How does an antibody grip a surface where opposite charges sit among greasy side chains? Our target, the flagellar export chaperone FliS from Sporosarcina, poses that problem on its helices, beside a loop with exposed backbone.

The target: MITVKQAATAYRKMNATSLPPLTAVCQALAAIDEKLDEAHHYLEQSDEQWRDGLLKAQQLIFELMAMTNATSIEGERLLTLYIYANQTLVTSSLKADASGILEVQSIVRSLHADWQHAQKKQVLTPYI

The starting antibody Fv: VH: QVQLQESGPGLVKPSETLSLTCTVSGFSVSDYSWHWVRQAPGKGLEWLGVIGRDGDTYYNTPFTSRLTISVDTSKNQFSLKLSSVTAADTAVYYCARRDFLAFDHWGQGTLVTVSS VL: EIVLTQSPDFQSVTPKEKVTITCRASQSVFNLLHWYQQKPDQSPKLLIKHANKLESGIPSRFSGSGSGTDFTLTINSLEAEDAATYYCQQSLKTPETFGQGTKLEIK

Modelled complex:
């Protein structure tokens, strides 16, 4: 559960400047998943639009990286996973290979579930 | 060259507090997360906890009530305190640096024996 | 907690042979799996990070492979100095966990 105090701490750990709320991180993760789903679909149909999907997913990954505070324990893990995800998508783009797209989707879905769980707990305790 | 050196008493009495210090040279203690790992004689490696660059800590579940990890930036050190020790806490204690999520540097280890 | 199970626990091997050690995670750790070597009375030493990235200064006879839940450390031509205990470790989730270790001895 993320309390009001925990949310304030996470905000500082993610960036020293004003940052998007927990909802914006969840939305970015969902958007990446959508772009990868579209890319996977197009790749199966041999439709070159799959490349645009990967590029858009990478753009969103870079945005998540820019929002992440590397000094926190959680931030270090997130950055490492985002770097791995980006490298995997580069390889998938070069090989026209779906397995890397699916692996990055697995990472993104796992993170999305973790952040949704934290967001749900915040809603359940409105006075914290 | 990065070096980590554990120091502290090698013998601690039951119910007392085990206290160790890791001295860091070659890098600032502020630039990395720092970990303690122990190894009971003849046994495997057990992760104890971490202090991050932001000063937050996370302790392995069996130790949450007994373990404290802290940093002293002026001495370029971080330390471990484990309270209420028993014979089960006899082990070699290692300090370690984490970089890109792997433990790339370890201290030499120091044996702490809990005995009357 | 993510449990890492190594196989075998112990292996006695002949020099110059190929040795493989496996590590199985109880859930996916993606590529966040690392391998360490520990010789008797020494600290652990990082060999492989992120499943397959050889650490600087480590002989090229060591390699790592795998992702997700199944990982392998390979020593392609065993040398006498490789007698040690080998550990895998995951860094995806706190608490960080190690495998139980695989001891290699020379015949």
């Amino acid at each position: 559960m993320i309390t009001v105090k925990q949310a304030a701490t996470a905000y500082r750990k993610m960036n020293a400047t004003s940052l998007p709320p927990l909802t914006a991180v969840c939305q970015a993760l969902a958007a990446i998943d959508e772009k990868l789903d579209e890319a996977h679909h197009y790749l199966e149909q041999s439709d070159e639009q799959w490349r645009d999907g990967l590029l858009k997913a990478q753009q969103l990954i870079f945005e998540l990286m820019a929002m992440t505070n590397a000094t926190s324990i959680e931030g270090e893990r997130l950055l490492t996973l985002y770097i791995y995800a980006n490298q995997t998508l580069v390889t998938s783009s070069l090989k026209a290979d779906a397995s890397g797209i699916l692996e990055v989707q697995s990472i993104v879905r796992s993170l999305h579930a973790d952040w949704q769980h934290a967001q749900k707990k915040q809603v359940l305790t409105p006075y914290i | 060259q990065v070096q980590l050196q554990e120091s502290g008493p090698g013998l601690v009495k039951p119910s007392e507090t085990l206290s160790l210090t890791c001295t860091v040279s070659g890098f600032s203690v502020s630039d990395y997360s720092w970990h303690w790992v122990r190894q009971a004689p003849g046994k495997g490696l057990e992760w104890l906890g971490v202090i991050g660059r932001d000063g937050d800590t996370y302790y392995n579940t069996p130790f949450t009530s007994r373990l404290t990890i802290s940093v002293d930036t002026s001495k370029n050190q971080f330390s471990l305190k484990l309270s209420s020790v028993t014979a089960a806490d006899t082990a070699v204690y290692y300090c370690a640096r984490r970089d890109f999520l792997a433990f790339d540097h370890w201290g030499q280890g120091t044996l702490v024996t809990v005995s009357s | 907690e993510i449990v890492l199970t190594q196989s075998p626990d112990f292996q006695s091997v002949t020099p110059k042979e190929k040795v493989t050690i496996t590590c199985r995670a109880s859930q996916s750790v993606f590529n966040l799996l690392h391998w360490y070597q520990q010789k008797p009375d020494q600290s652990p030493k990082l060999l492989i990070k992120h499943a397959n990235k050889l650490e600087s200064g480590i002989p090229s006879r060591f390699s790592g492979s795998g992702s997700g839940t199944d990982f392998t450390l390979t020593i392609n031509s065993l040398e006498a100095e490789d007698a040690a205990t080998y550990y895998c470790q995951q860094s995806l989730k706190t608490p960080e966990t190690f495998g139980q270790g695989t001891k290699l001895e020379i015949k």

Every structure and outcome here is computed, not measured. Numbering is sequential along each chain, and each candidate is compared with the parent sequence, the best design so far.

## Candidate 1

We begin with alanine in place of heavy-chain Gly52, which grazes the target's Ile73. When this is modeled, the complex is stabilized, so we keep it. Alanine rests against Ile73, its methyl group probably filling a small gap.

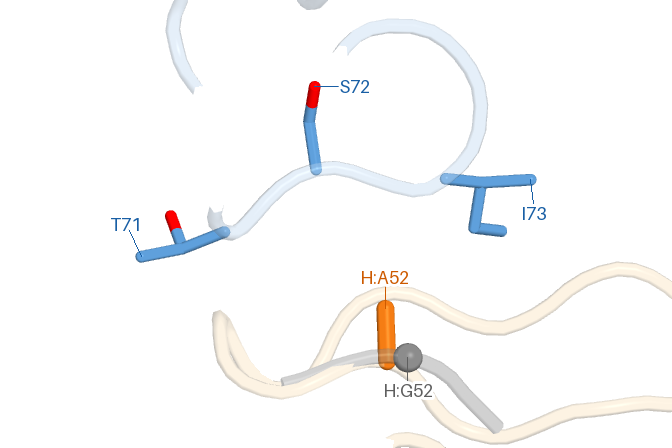
Alanine (orange) in place of heavy-chain Gly52 (gray), with target Thr71, Ser72 and Ile73 (blue). The close-ups each come from a single predicted structure, whose polar contacts are dashed; some don't hold up in repeat predictions, and the text doesn't count them.

## Candidate 2

Next comes tryptophan in place of heavy-chain Leu101, which lies against target Glu76, Arg77 and Thr80. This variant is predicted to be a far weaker binder. No reliable pose emerges; perhaps the indole is too bulky.

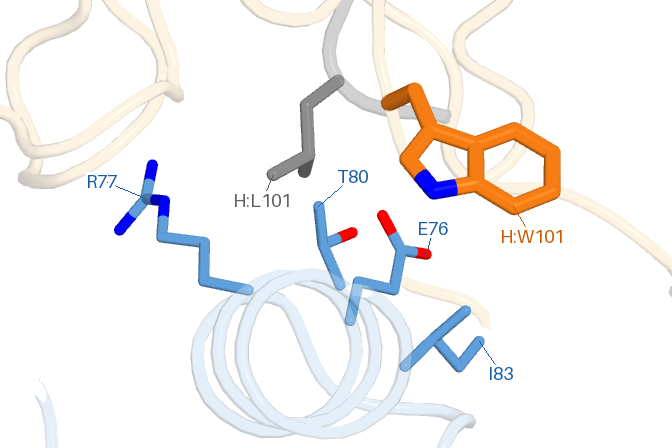
Tryptophan in place of heavy-chain Leu101, with target Glu76, Arg77 and Thr80.

## Candidate 3

Now take valine in place of heavy-chain Arg53, which touches target Thr71 and hydrogen-bonds with it, backbone to backbone. Predicted binding moves downward. Valine keeps the touch but loses the bond, suggesting that the side chain influences how the backbone sits.

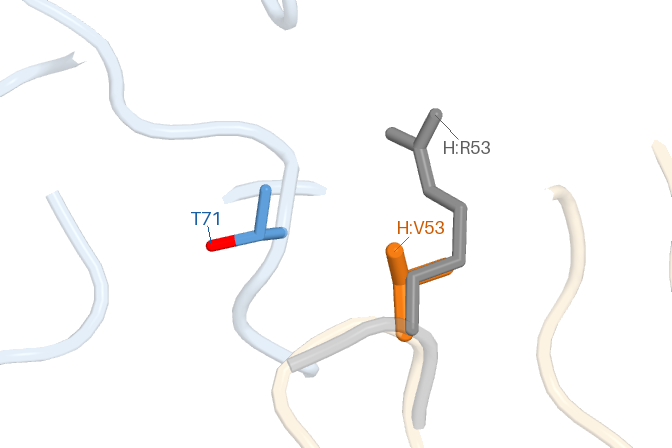
Valine in place of heavy-chain Arg53, the old binder overlaid on the new pose, with target Thr71.

## Candidate 4

What about tyrosine in place of heavy-chain Arg53, that same partner of target Thr71? Put simply, we expect the antibody to stick far less tightly. Its placement is uncertain, so contacts cannot tell us why.

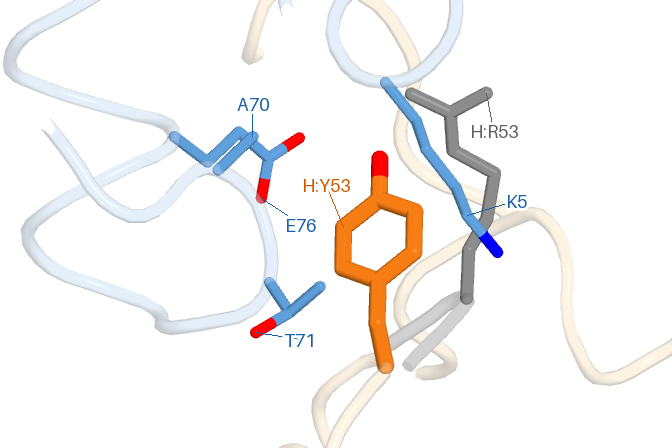
Tyrosine in place of heavy-chain Arg53, with target Ala70, Thr71 and Glu76.

## Candidate 5

The light chain takes phenylalanine in place of Asn31, which contacts target Tyr84, and serine in place of Thr94, which currently skims target Ile73, Glu74 and Arg77. With these mutations, the antibody is predicted to bind more strongly, and both carry forward.

Phenylalanine spans target Thr80, Leu81, Tyr84 and Ile107, while serine hydrogen-bonds to Arg77. Burying that largely hydrophobic patch plausibly helps, though either mutation could be responsible.

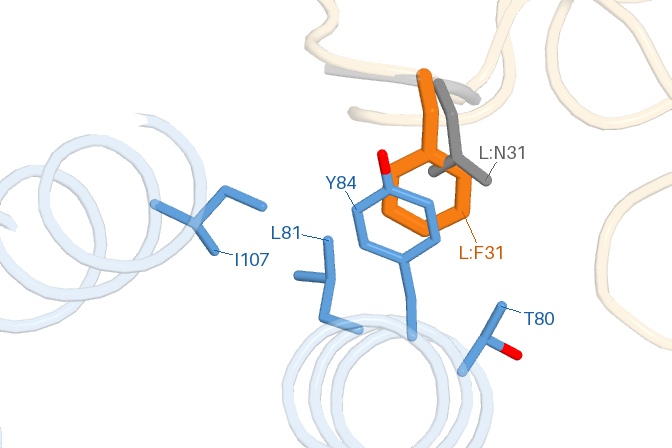
Phenylalanine in place of light-chain Asn31, with target Thr80, Leu81, Tyr84 and Ile107.

## Candidate 6

Here we have asparagine in place of heavy-chain Arg53, bonded to target Thr71, and phenylalanine in place of light-chain Leu32, against target Leu81. The modeled complex is greatly destabilized. Without a trustworthy pose or separate tests, the cause stays open.

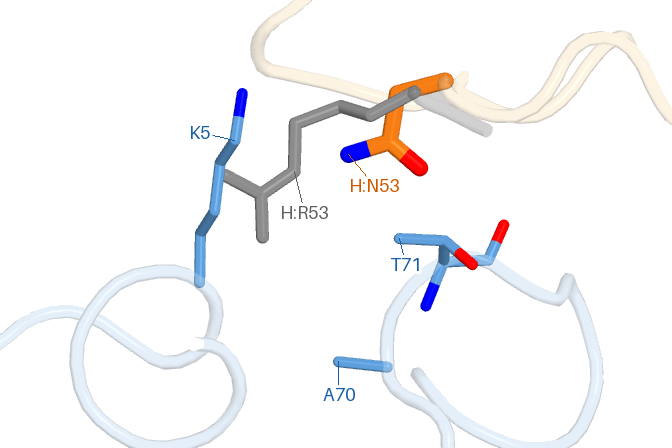
Asparagine in place of heavy-chain Arg53, with target Lys5, Ala70 and Thr71.

## Candidate 7

Consider threonine in place of heavy-chain Arg53, again at target Thr71, with tyrosine in place of light-chain Phe30, which covers target Ser106, Ile107 and Ser110. Set against the parent sequence, this is a far weaker predicted binder.

Threonine preserves the Thr71 contacts, and tyrosine touches Ile107 and hydrogen-bonds to Ser110. Elsewhere, however, heavy-chain Ser33 loses its hydrogen bond to target Glu76, and light-chain Phe31 leaves Ile107. The cost may lie in that wider shift.

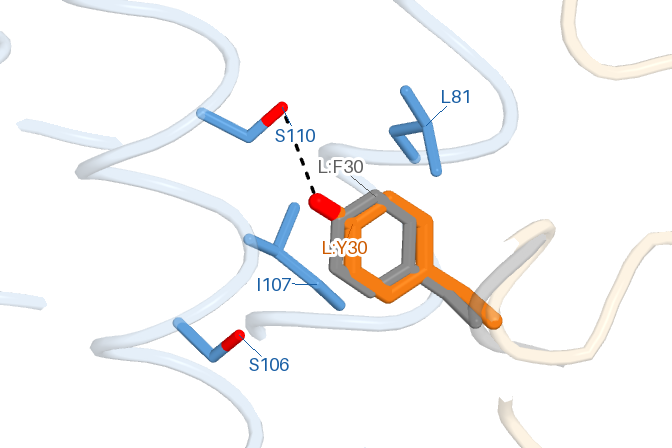
Tyrosine in place of light-chain Phe30, with target Ser106, Ile107 and Ser110.

## Candidate 8

This candidate has asparagine in place of heavy-chain Asp54, which meets target Thr71 and Ser72, and aspartate in place of light-chain Phe31, on the hydrophobic patch. Computed binding goes down.

Asparagine retains the loop contacts, but aspartate reaches only target Tyr84, and light-chain Phe30 slips off target Ser110. A short, charged side chain probably covers this patch poorly.

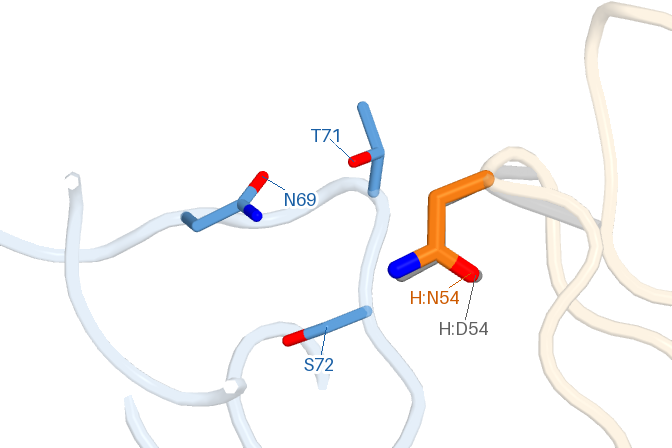
Asparagine in place of heavy-chain Asp54, with target Asn69, Thr71 and Ser72.

## Candidate 9

The heavy chain takes tyrosine in place of Arg98, which salt-bridges target Glu76 but sits near target Arg77, and serine in place of Phe100, which brushes target Glu76, Thr80 and Ile83. We also have histidine in place of light-chain Phe30, over target Ser106, Ile107 and Ser110. In short, the antibody is expected to stick more tightly, and all three join the parent sequence.

Yet contacts thin out: tyrosine grazes Glu76, serine grazes Thr80, and histidine holds only Ile107. Relief of arginine–arginine repulsion is one possible reason, but no mutation is tested alone.

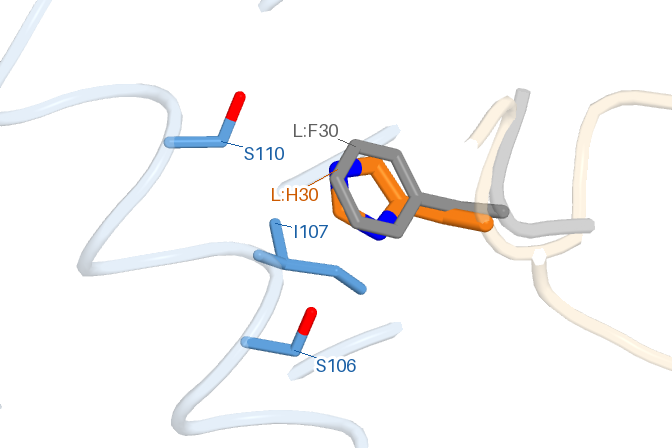
Histidine in place of light-chain Phe30, with target Ser106, Ile107 and Ser110.

## Candidate 10

Next is phenylalanine in place of heavy-chain Ala52, nestled against target Ser72 and Ile73. So mutated, the antibody is predicted to bind far less strongly.

The ring still touches Ile73, and light-chain Lys93 gains a salt bridge to target Asp114. But heavy-chain Val50 loses Ile73, and heavy-chain Ser33 and Arg53 lose their hydrogen bonds to the target. The ring likely wedges its neighbors away.

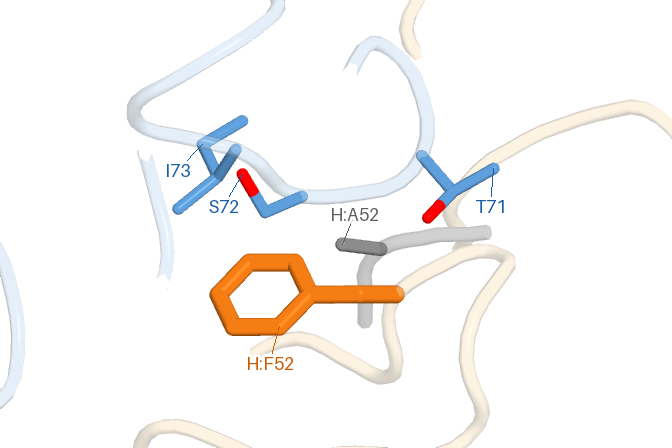
Phenylalanine in place of heavy-chain Ala52, with target Thr71, Ser72 and Ile73.

## Candidate 11

Along target Thr71 to Ile73, the heavy chain takes histidine in place of Ala52 and leucine in place of Arg53. With them comes methionine in place of light-chain Ser91, whose backbone hydrogen-bonds to target Arg77. In the model, the complex is severely destabilized. There is no dependable pose, so crowding is only a guess.

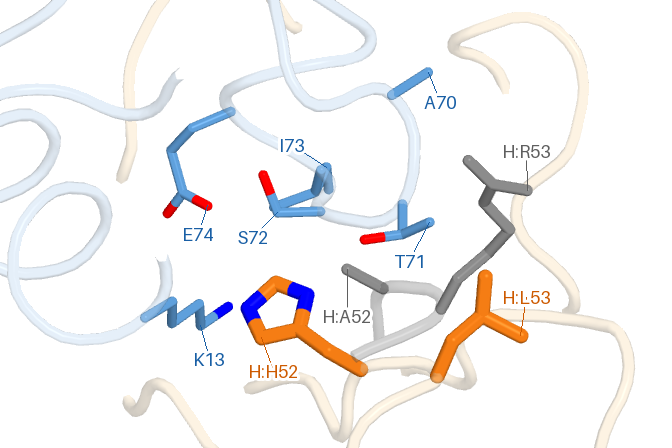
Histidine and leucine in place of heavy-chain Ala52 and Arg53, with target Ala70 through Glu74.

## Candidate 12

Now the heavy chain has asparagine in place of Asp54, at target Thr71 and Ser72, and serine in place of Asp56, which skims target Ile73. Asparagine also returns in place of light-chain Phe31, on the hydrophobic patch. The variant is a weaker predicted binder.

The heavy-chain contacts persist and light-chain His30 gains target Leu81, but light-chain Asn31 touches only target Tyr84. Lost hydrophobic coverage again seems the likely cause.

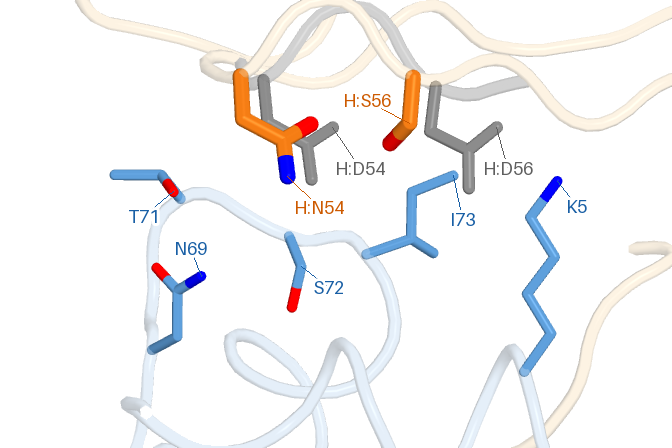
Asparagine and serine in place of heavy-chain Asp54 and Asp56, with target Thr71, Ser72 and Ile73.

## Candidate 13

Take arginine in place of heavy-chain Ser33, serine in place of heavy-chain Arg53, and aspartate in place of light-chain Ser94. The old residues hydrogen-bond to target Glu76, Thr71 and Arg77, respectively. Predicted binding falls sharply.

The new arginine salt-bridges Glu76 and bonds to the target loop's backbone; aspartate salt-bridges Arg77 but nears target Glu74. Meanwhile, serine hardly reaches Thr71, heavy-chain Ala52 loses its packing, and heavy-chain Asp54 loses its backbone bond. The gains apparently cannot repay a disrupted grip on the loop.

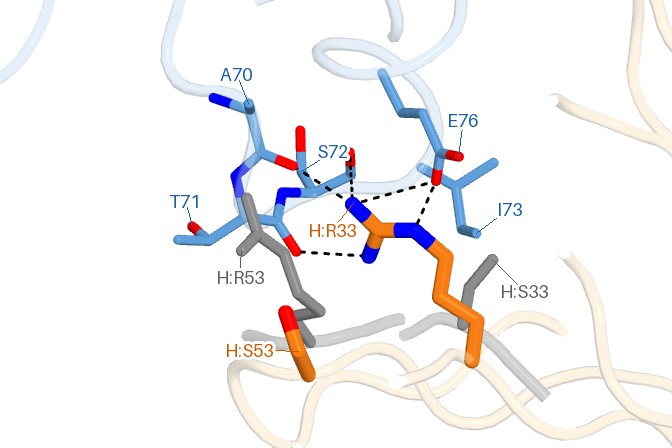
Arginine and serine in place of heavy-chain Ser33 and Arg53, with target Ala70 through Ile73 and Glu76.

## Candidate 14

Here, by itself, is asparagine in place of heavy-chain Asp54, which touches target Ser72 and bonds to Thr71's backbone. The antibody is predicted to bind about as strongly, and the parent sequence stands. Contacts are unchanged, so the charge seems dispensable. That points to losing light-chain Phe31 as the cost in candidate 8.

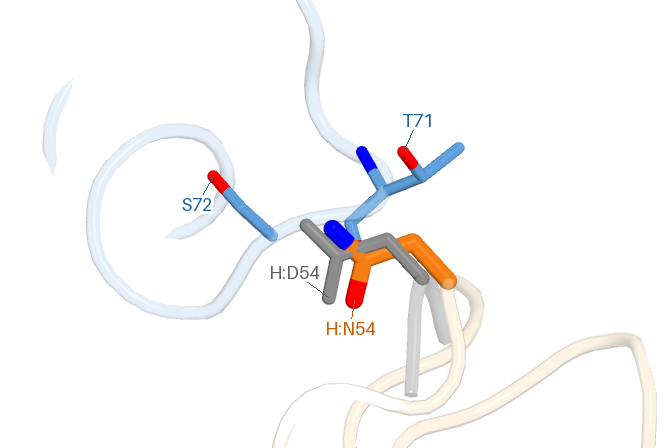
Asparagine in place of heavy-chain Asp54, with target Thr71 and Ser72.

## What the predictions favor

The best design is candidate 9, predicted to bind far more strongly than the start. It carries heavy-chain Ala52, Tyr98 and Ser100, and light-chain His30, Phe31 and Ser94.

Its sequence: VH: QVQLQESGPGLVKPSETLSLTCTVSGFSVSDYSWHWVRQAPGKGLEWLGVIARDGDTYYNTPFTSRLTISVDTSKNQFSLKLSSVTAADTAVYYCARYDSLAFDHWGQGTLVTVSS VL: EIVLTQSPDFQSVTPKEKVTITCRASQSVHFLLHWYQQKPDQSPKLLIKHANKLESGIPSRFSGSGSGTDFTLTINSLEAEDAATYYCQQSLKSPETFGQGTKLEIK

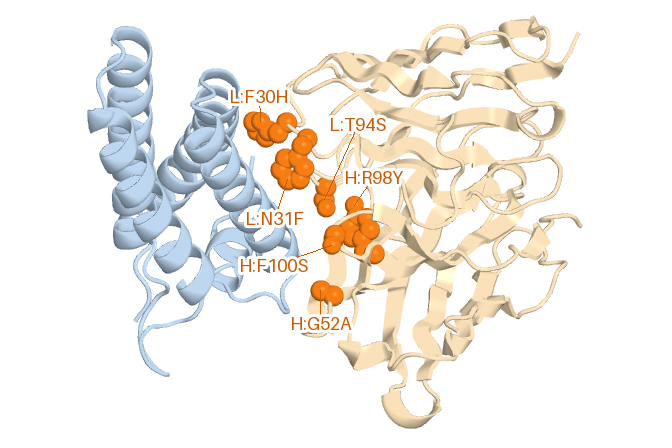
The final complex, with target pale blue, antibody pale orange and side chains that differ from the start as orange spheres.

Along target Thr71 to Ile73, the predictions favor compact packing from heavy-chain Val50 and Ala52, with backbone hydrogen bonds from heavy-chain Arg53 and either aspartate or asparagine at 54. On the target's helices, they favor hydrophobic cover from light-chain Phe31 and Leu32 and heavy-chain Leu101. The target's charges take polar partners: heavy-chain Ser33 for Glu76, and for Arg77, the light chain's Glu96, Ser94 and the backbone of Ser91 and Leu92.

The predictions discourage large rings at heavy-chain 52 and 101, replacing heavy-chain Arg53, small polar residues at light-chain 31, and salt bridges gained at the expense of the grip on the target's loop.